The target is Sden_0272, a UPF0102 family protein from Shewanella denitrificans. Its site combines a helix near the N-terminus with neighbouring strands and loops, and the binder is a nanobody.

Target sequence: MTTGQEAEQLARTYLEKQGLEYVAHNVRYPFGELDLVMRHQDFWVFVEVKFRTNTQFGGALQAIRPKQIQRIRKAANHYLQLNKINAPCRFDVLAIDGLQINWLQGCF

Starting nanobody: QVQLVESGGGLVQAGGSLRLSCAASGFTFPIVAMAWYRQAPGKEREWVAAIFFFTNETKYADSVKGRFTISRDNAKNTVYLQMNSLKPEDTAVYYCYVLSLDQYWGQGTQVTVSA

Backbone model:
């Protein structure tokens, strides 16, 4: 299992313990990809998972580039359309950042 | 049940060595990292060293680089802190820290370095 796969599995389990329902992972399109697709209440939650070993403060959000945000948004819109989902969605980041786990809800 | 068992602390003369151990058990999800922190009387707890299980990378605070080594037993969730060339300013309670789905702290083990 790769480091990215390990981080995504930990993120899924962490979020399930917070009450989110797992739907899918590693949804890939030519124009973007979705790490985790979850549900929380009425929301569809698209989670980007980041892993860094930097022991300084808060690098995970600084690593999310505008182009990556655009690709994630395109992938999520396509996912919602293909599955005929008419419900609100949000974009979260789950960062394993040094010696901490940070869950940033609705951060883009 | 999650358990952290620390050992290896004690009294040693300056220039000496000690090896701390932390055995982690009862985790049903993989450990992301294990680390050592220390707290001297009247001071805030400070980070000392870390090992990241996904990558096997190690990191050290500047004050201990070249003197301390963190390592792990690949067959189990046990990490070691080999402390060489100890100085009186290394005197502190050393705490094991585990990052998994949550943050877990050990009870601490006293290290005392006499002049």
């Amino acid at each position: 299992m790769t480091t990215g796969q390990e981080a995504e599995q930990l993120a899924r389990t962490y979020l399930e313990k917070q009450g989110l329902e797992y739907v899918a992972h590693n949804v890939r399109y030519p124009f973007g990809e979705l790490d985790l697709v979850m549900r929380h209440q009425d929301f569809w939650v698209f989670v980007e998972v980041k892993f860094r070993t930097n022991t300084q403060f808060g690098g995970a959000l600084q690593a999310i580039r505008p182009k990556q945000i655009q690709r994630i948004r395109k992938a999520a819109n396509h996912y919602l359309q293909l599955n005929k989902i008419n419900a609100p969605c949000r974009f979260d980041v789950l960062a394993i950042d040094g010696l901490q786990i940070n869950w940033l809800q609705g951060c883009f | 049940q999650v358990q952290l068992v620390e050992s290896g602390g004690g009294l040693v003369q300056a220039g000496g060595s000690l090896r701390l151990s932390c055995a982690a058990s009862g985790f049903t999800f993989p450990i992301v990292a294990m680390a050592w922190y220390r707290q001297a009387p009247g001071k805030e707890r400070e980070w000392v060293a870390a090992i990241f299980f996904f990558t096997n990378e190690t990191k050290y605070a500047d004050s201990v680089k070249g003197r301390f080594t963190i390592s792990r037993d690949n067959a189990k969730n046990t990490v070691y802190l080999q402390m060489n060339s100890l100085k009186p300013e290394d005197t502190a309670v050393y705490y094991c820290y585990v990052l998994s789905l949550d943050q877990y702290w050990g009870q601490g083990t006293q290290v005392t370095v006499s002049a």

Residues are numbered sequentially along each chain, with no antibody numbering scheme. Every structure and outcome here is computed, so the verdicts reflect predictions and no measured affinity.

## Trial 1: Two CDR2 positions

How does F52T+K59Q compare with the starting design? It scores far below it. Binder F52 lies against target T53, G98 and L99, while binder K59 only grazes T53. The variant has no reliable modelled pose. Trading a broad ring for a small threonine plausibly removes important packing, though K59Q may contribute.

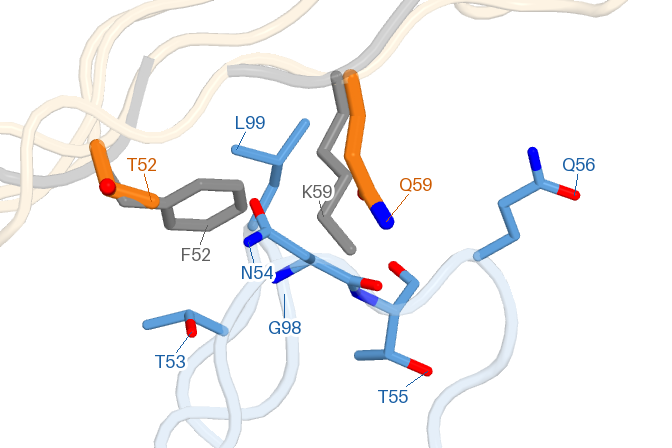
F52T and K59Q near target T53, G98 and L99, with old side chains in gray, new ones in orange and target residues in blue. Only one of the repeated predictions is pictured each time, with dashes for its possible hydrogen bonds; the text follows the consensus of the predictions, so the two can differ.

## Trial 2: Serine and tyrosine

What does F29S+F52Y do? It comes out ahead in the prediction and becomes the running best. In CDR1, S29 gives up most of the phenylalanine's contact with target T13. Binder Y52 keeps the old ring's partners, adds target F51 and hydrogen-bonds to the backbone of G98. That polar anchor is a likely source of the gain, although the swaps are not tested separately.

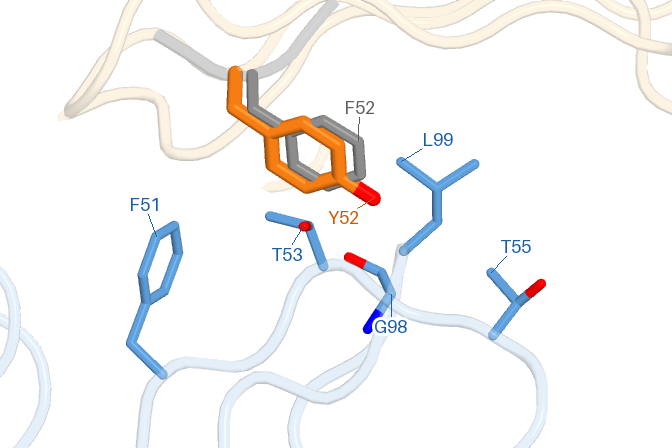
F52Y beside target F51, T53, G98 and L99.

## Trial 3: Positions 32 and 54

Where does V32L+F54Y land? Far below the running best. In CDR1, L32 retains target L10 and also reaches I96. In CDR2, F54 rests on target E6, A7 and F51, whereas tyrosine touches T3 and E6, leaving A7 and F51. The added hydroxyl may fit poorly against that nonpolar patch.

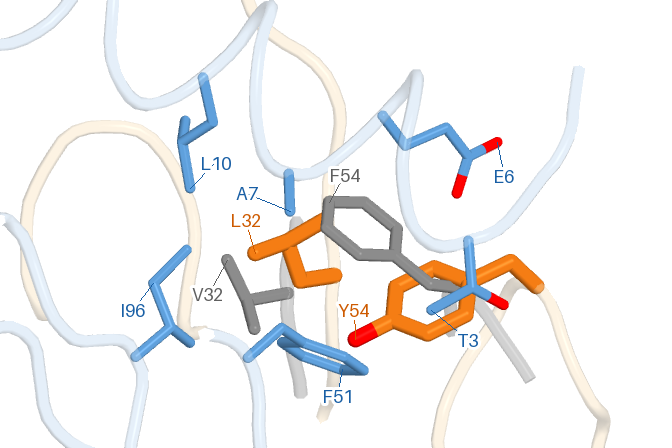
V32L and F54Y among target T3, E6, A7, L10, F51 and I96.

## Trial 4: Two CDR1 positions

How does P30L+A35I fare? The pair comes out far behind in the prediction. Binder P30 merely brushes target L10, and binder A35 sits against target L99. The variant cannot be placed with confidence, so its contacts offer no explanation. One possibility is that isoleucine crowds the space target L99 occupies.

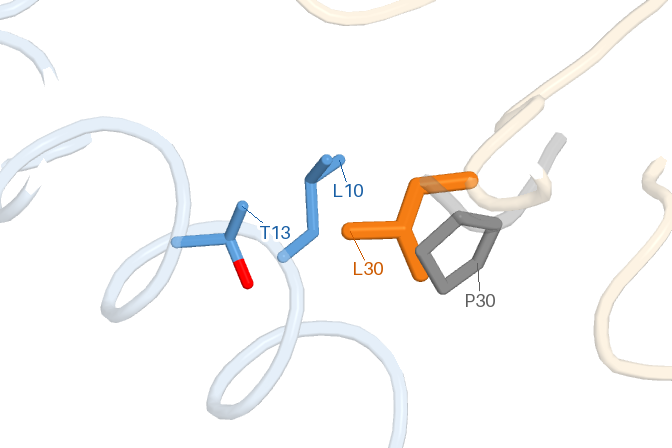
P30L near target L10 and T13.

## Trial 5: Glycine and phenylalanine

What happens with Y52G+L101F? It scores far below the running best, with no dependable pose. Glycine removes the binder ring that packs around target G98, along with its hydrogen bond. In CDR3, L101 lies along target helix residues L10, T13, Y14 and K17, where a rigid phenyl ring may be too bulky. Either change could be responsible.

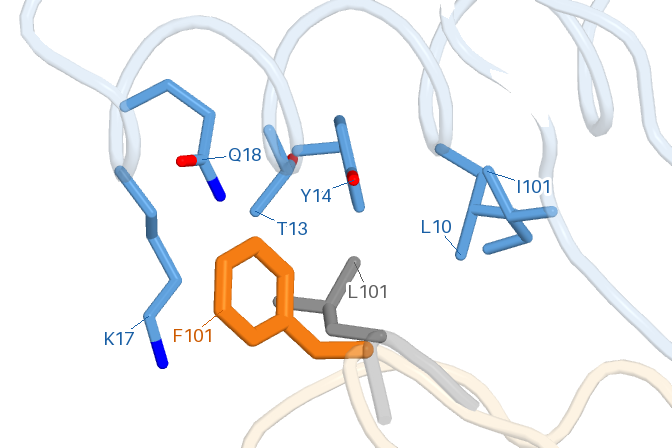
L101F laid onto the earlier design's pose, beside target L10, T13, Y14 and K17.

## Trial 6: Positions 57 and 99

How does the prediction treat E57N+L99V? The variant falls far behind, and its pose is uncertain. In the running best, binder E57 hydrogen-bonds to target T53, and binder L99 in CDR3 packs against target L99 and Q100. Both swaps shorten a side chain and one removes a charge, so either contact might weaken.

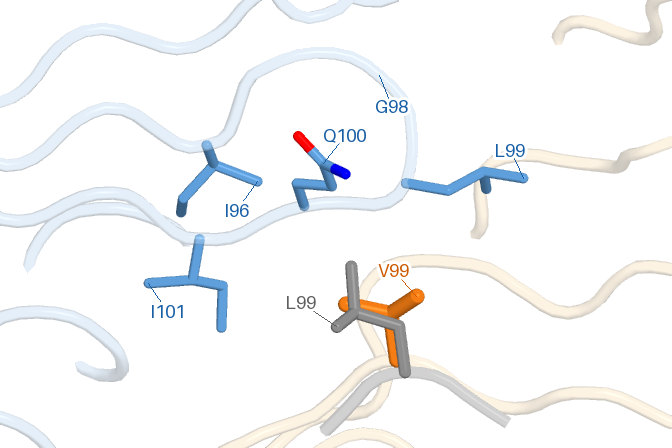
The binder's L99V near target G98, L99, Q100 and I101.

## Trial 7: Glycine and tryptophan

Where does P30G+Y52W place? It scores above the running best and takes over that role. Binder G30 skims target L10, as proline did. Binder W52 preserves tyrosine's packing and the hydrogen bond to the G98 backbone, and extends to target T55, while binder K59 loses its packing on T53. Tryptophan offers a wider ring that still donates a hydrogen bond, which may explain the gain, though a more flexible CDR1 could also help.

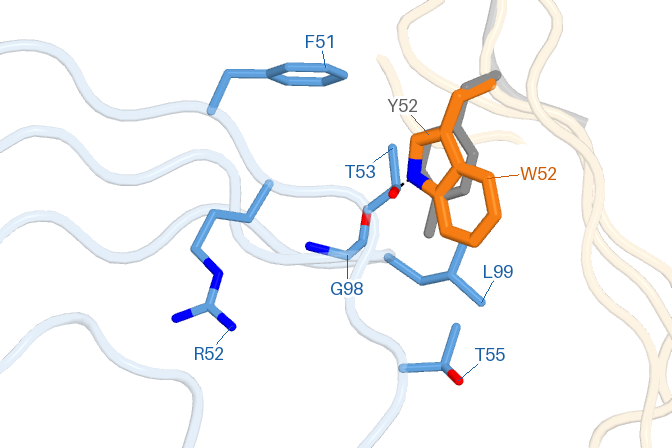
Y52W beside target F51, T53, T55, G98 and L99.

## Trial 8: Across CDR2 and CDR3

What comes of T55V+E57D+L101V? The trio comes out ahead in the prediction and is carried forward. Binder V55, a nonpolar match for threonine's shape, keeps target F51 and adds T3. D57 retains the hydrogen bond to target T53, and V101 touches the same helix residues as leucine.

Elsewhere, binder F54 gains target L10 and binder D102 forms a salt bridge with K17, while binder K59 loses a hydrogen bond to the T53 backbone. Shorter side chains may let the loops settle closer, but no single swap can take the credit.

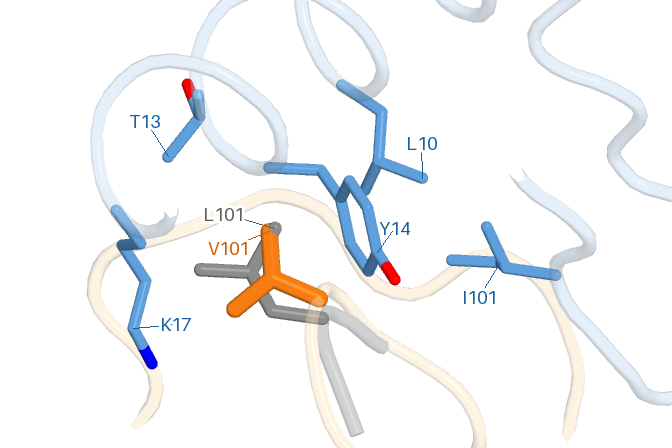
L101V against target L10, T13, Y14 and K17.

## Trial 9: Positions 55 and 103

How does V55Y+Q103T measure up? It scores far below the running best. Binder Y55 adds target T53 to valine's contacts, but its neighbour F54 trades target L10 for T3. In CDR3, T103 loses glutamine's faint contact with target L99 and Q100. The larger ring at 55 may push F54 out of place, so reaching more of the target need not mean a better fit.

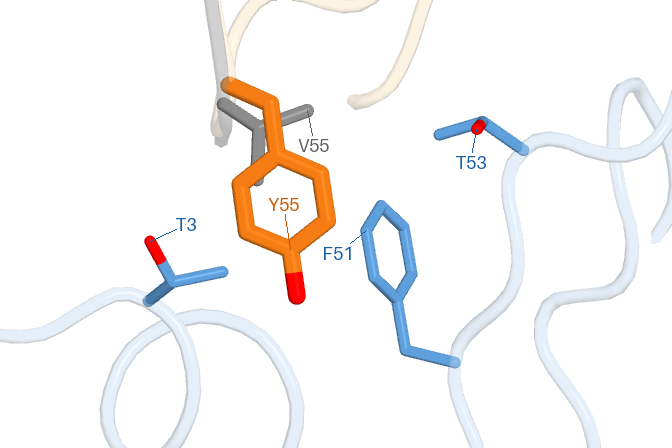
V55Y beside target T3, F51 and T53.

## Trial 10: Across CDR1 and CDR3

What is the effect of A35F+Y97I+S100A? The design comes out far behind in the prediction and has no trustworthy pose. Binder A35 and Y97 both pack against target L99, and Y97 also hydrogen-bonds to its backbone. Binder S100 hardly meets target L10 and I101. Isoleucine cannot supply that hydrogen bond, and phenylalanine at 35 may take up room the target's leucine needs.

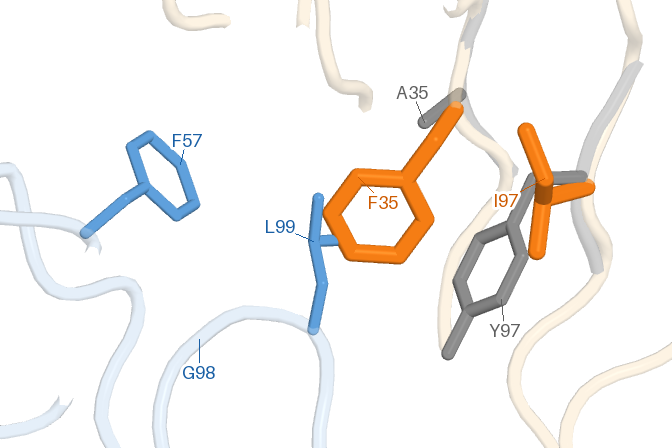
A35F and Y97I laid onto the earlier design's pose, near target F57, G98 and L99.

## Trial 11: Tyrosine and leucine

How does W52Y+V101L do? It scores below the running best. Binder Y52 still hydrogen-bonds to target G98 but misses F57, which tryptophan reaches in the current design. Binder L101 loses target K17, and the salt bridge from binder D102 to K17 disappears. Both residues appeared in earlier running bests, so they seem workable but less well fitted, at least as a pair.

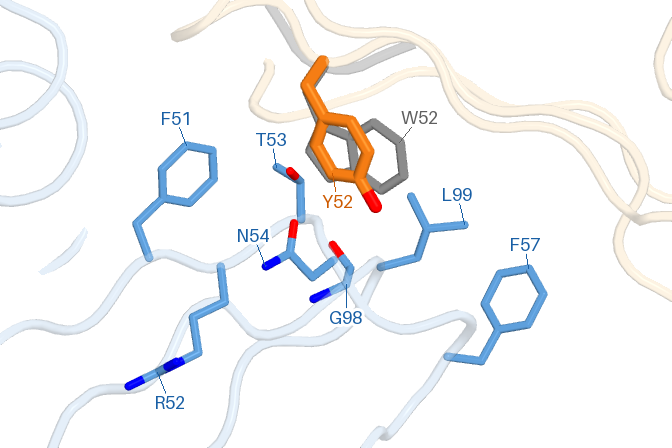
W52Y among target F51, T53, F57, G98 and L99.

## Trial 12: Two CDR3 positions

What follows from Y97E+S100Q? The pair lands far behind in the prediction, without a credible pose. Glutamate replaces the binder ring that covers target L99, potentially putting a charge beside a hydrophobic side chain. Glutamine adds bulk where serine had little contact. As in trial 10, binder positions 97 and 100 change together, so the importance of Y97 remains an inference.

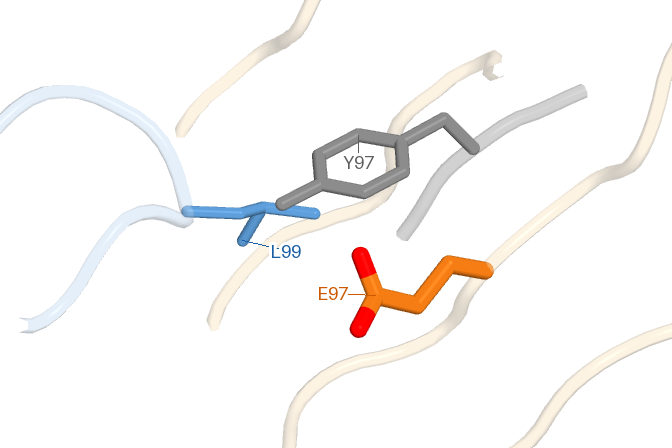
Y97E next to target L99.

## Trial 13: Arginine and tyrosine

Where does K59R+V101Y end up? It scores far below the running best. Binder K59 packs on target T53 and N54, while arginine only brushes T53 and T55. Binder Y101 keeps target T13 and K17 but loses L10 and Y14. The D102 salt bridge also goes, as does binder V32's contact with target I96. Together with trial 5, this suggests that a ring at 101 sits badly on the helix.

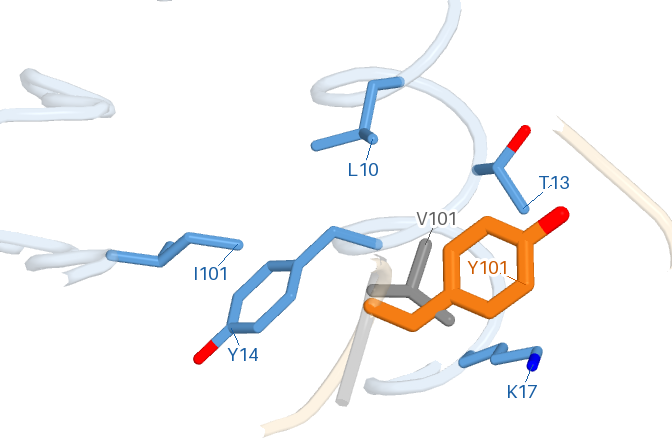
V101Y beside target L10, T13, Y14 and K17.

## Trial 14: Neighbours in CDR2

What does F54Y+V55F bring? It comes out far behind in the prediction. Binder Y54 keeps a hydrogen bond from its backbone to target T3 and still touches E6, but leaves A7, L10 and F51. Binder F55 adds target T53, while binder V32 loses I96 and V101 loses Y14. The pattern echoes trials 3 and 9, and suggests that extra bulk here unsettles packing across the interface.

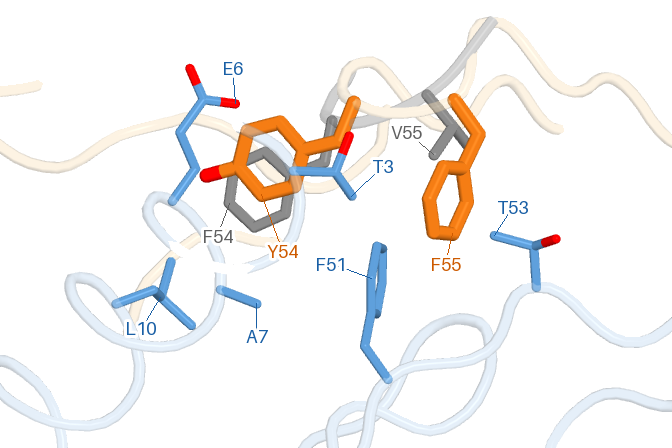
F54Y and V55F among target T3, E6, A7, L10, F51 and T53.

## Trial 15: Proline and phenylalanine

How does G30P+W52F compare? It scores below the running best. Binder P30 packs on target L10 more than glycine does. Binder F52, however, loses target F51 and F57 and has no donor for the G98 backbone, and binder D57 loses its hydrogen bond to T53. The losses in CDR2 probably outweigh the added CDR1 contact.

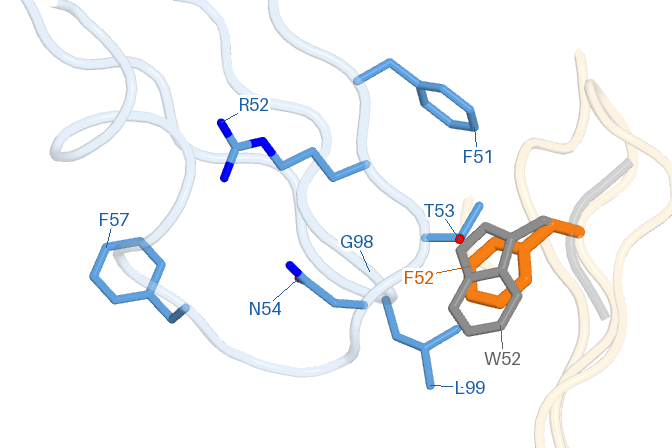
W52F near target F51, T53, F57, G98 and L99.

## Trial 16: Positions 54 and 99

What is the result of F54Y+L99I? The variant comes out far behind in the prediction, with no reliable placement. Binder F54 normally packs on the helix and target F51, and binder L99 on target L99, Q100 and I101. Isoleucine branches nearer the backbone than leucine and may fit differently, but F54Y also features in two earlier large drops and could account for this one.

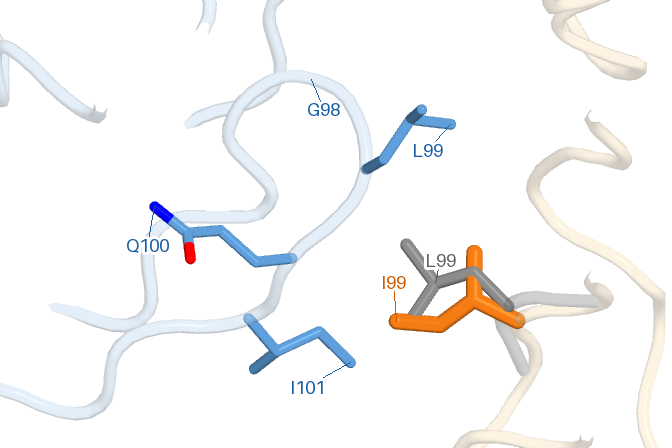
The binder's L99I laid onto the earlier design's pose, near target L99, Q100 and I101.

## What the target wants

The best design overall comes from trial 8 and carries F29S+P30G+F52W+T55V+E57D+L101V. It scores far above the start, with a confidently predicted interface.

Final nanobody: QVQLVESGGGLVQAGGSLRLSCAASGFTSGIVAMAWYRQAPGKEREWVAAIWFFVNDTKYADSVKGRFTISRDNAKNTVYLQMNSLKPEDTAVYYCYVLSVDQYWGQGTQVTVSA

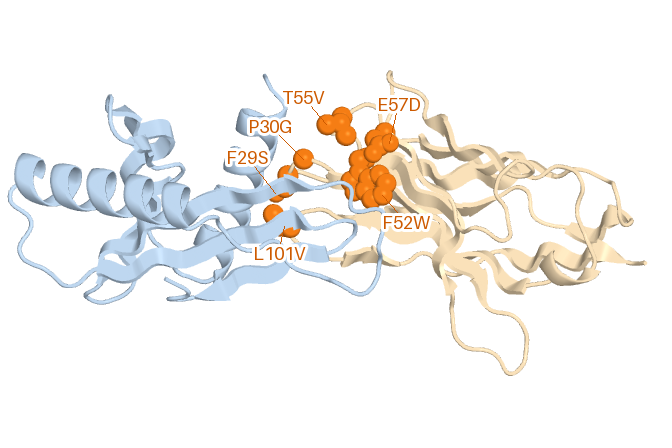
The final complex, with the target in pale blue, the binder in pale orange and side chains that differ from the start as orange spheres.

The predictions favor enclosing target L99 with a small binder A35 and A50, aromatic Y37 and Y97, and the binder's own L99. At binder position 52, they favor a broad ring that can donate a hydrogen bond to the target G98 backbone, with tryptophan in the top design. Nearby, binder D57 hydrogen-bonds to target T53, K59 packs on T53 and N54, and framework W47 meets target F57.

Along the target helix, the predictions favor nonpolar side chains of the appropriate size: binder F54 against A7, L10 and nearby F51, V55 against T3 and F51, V32 against L10, and V101 against L10, T13, Y14 and K17. An acidic binder D102 complements target K17.

They disfavor variants with tyrosine at binder position 54, rings at 55 or 101, bulk at 35, small residues at 52, or replacements for Y97 or L99. Because every trial combines swaps, these preferences are inferred from recurring patterns, and whether any design really binds is unknown.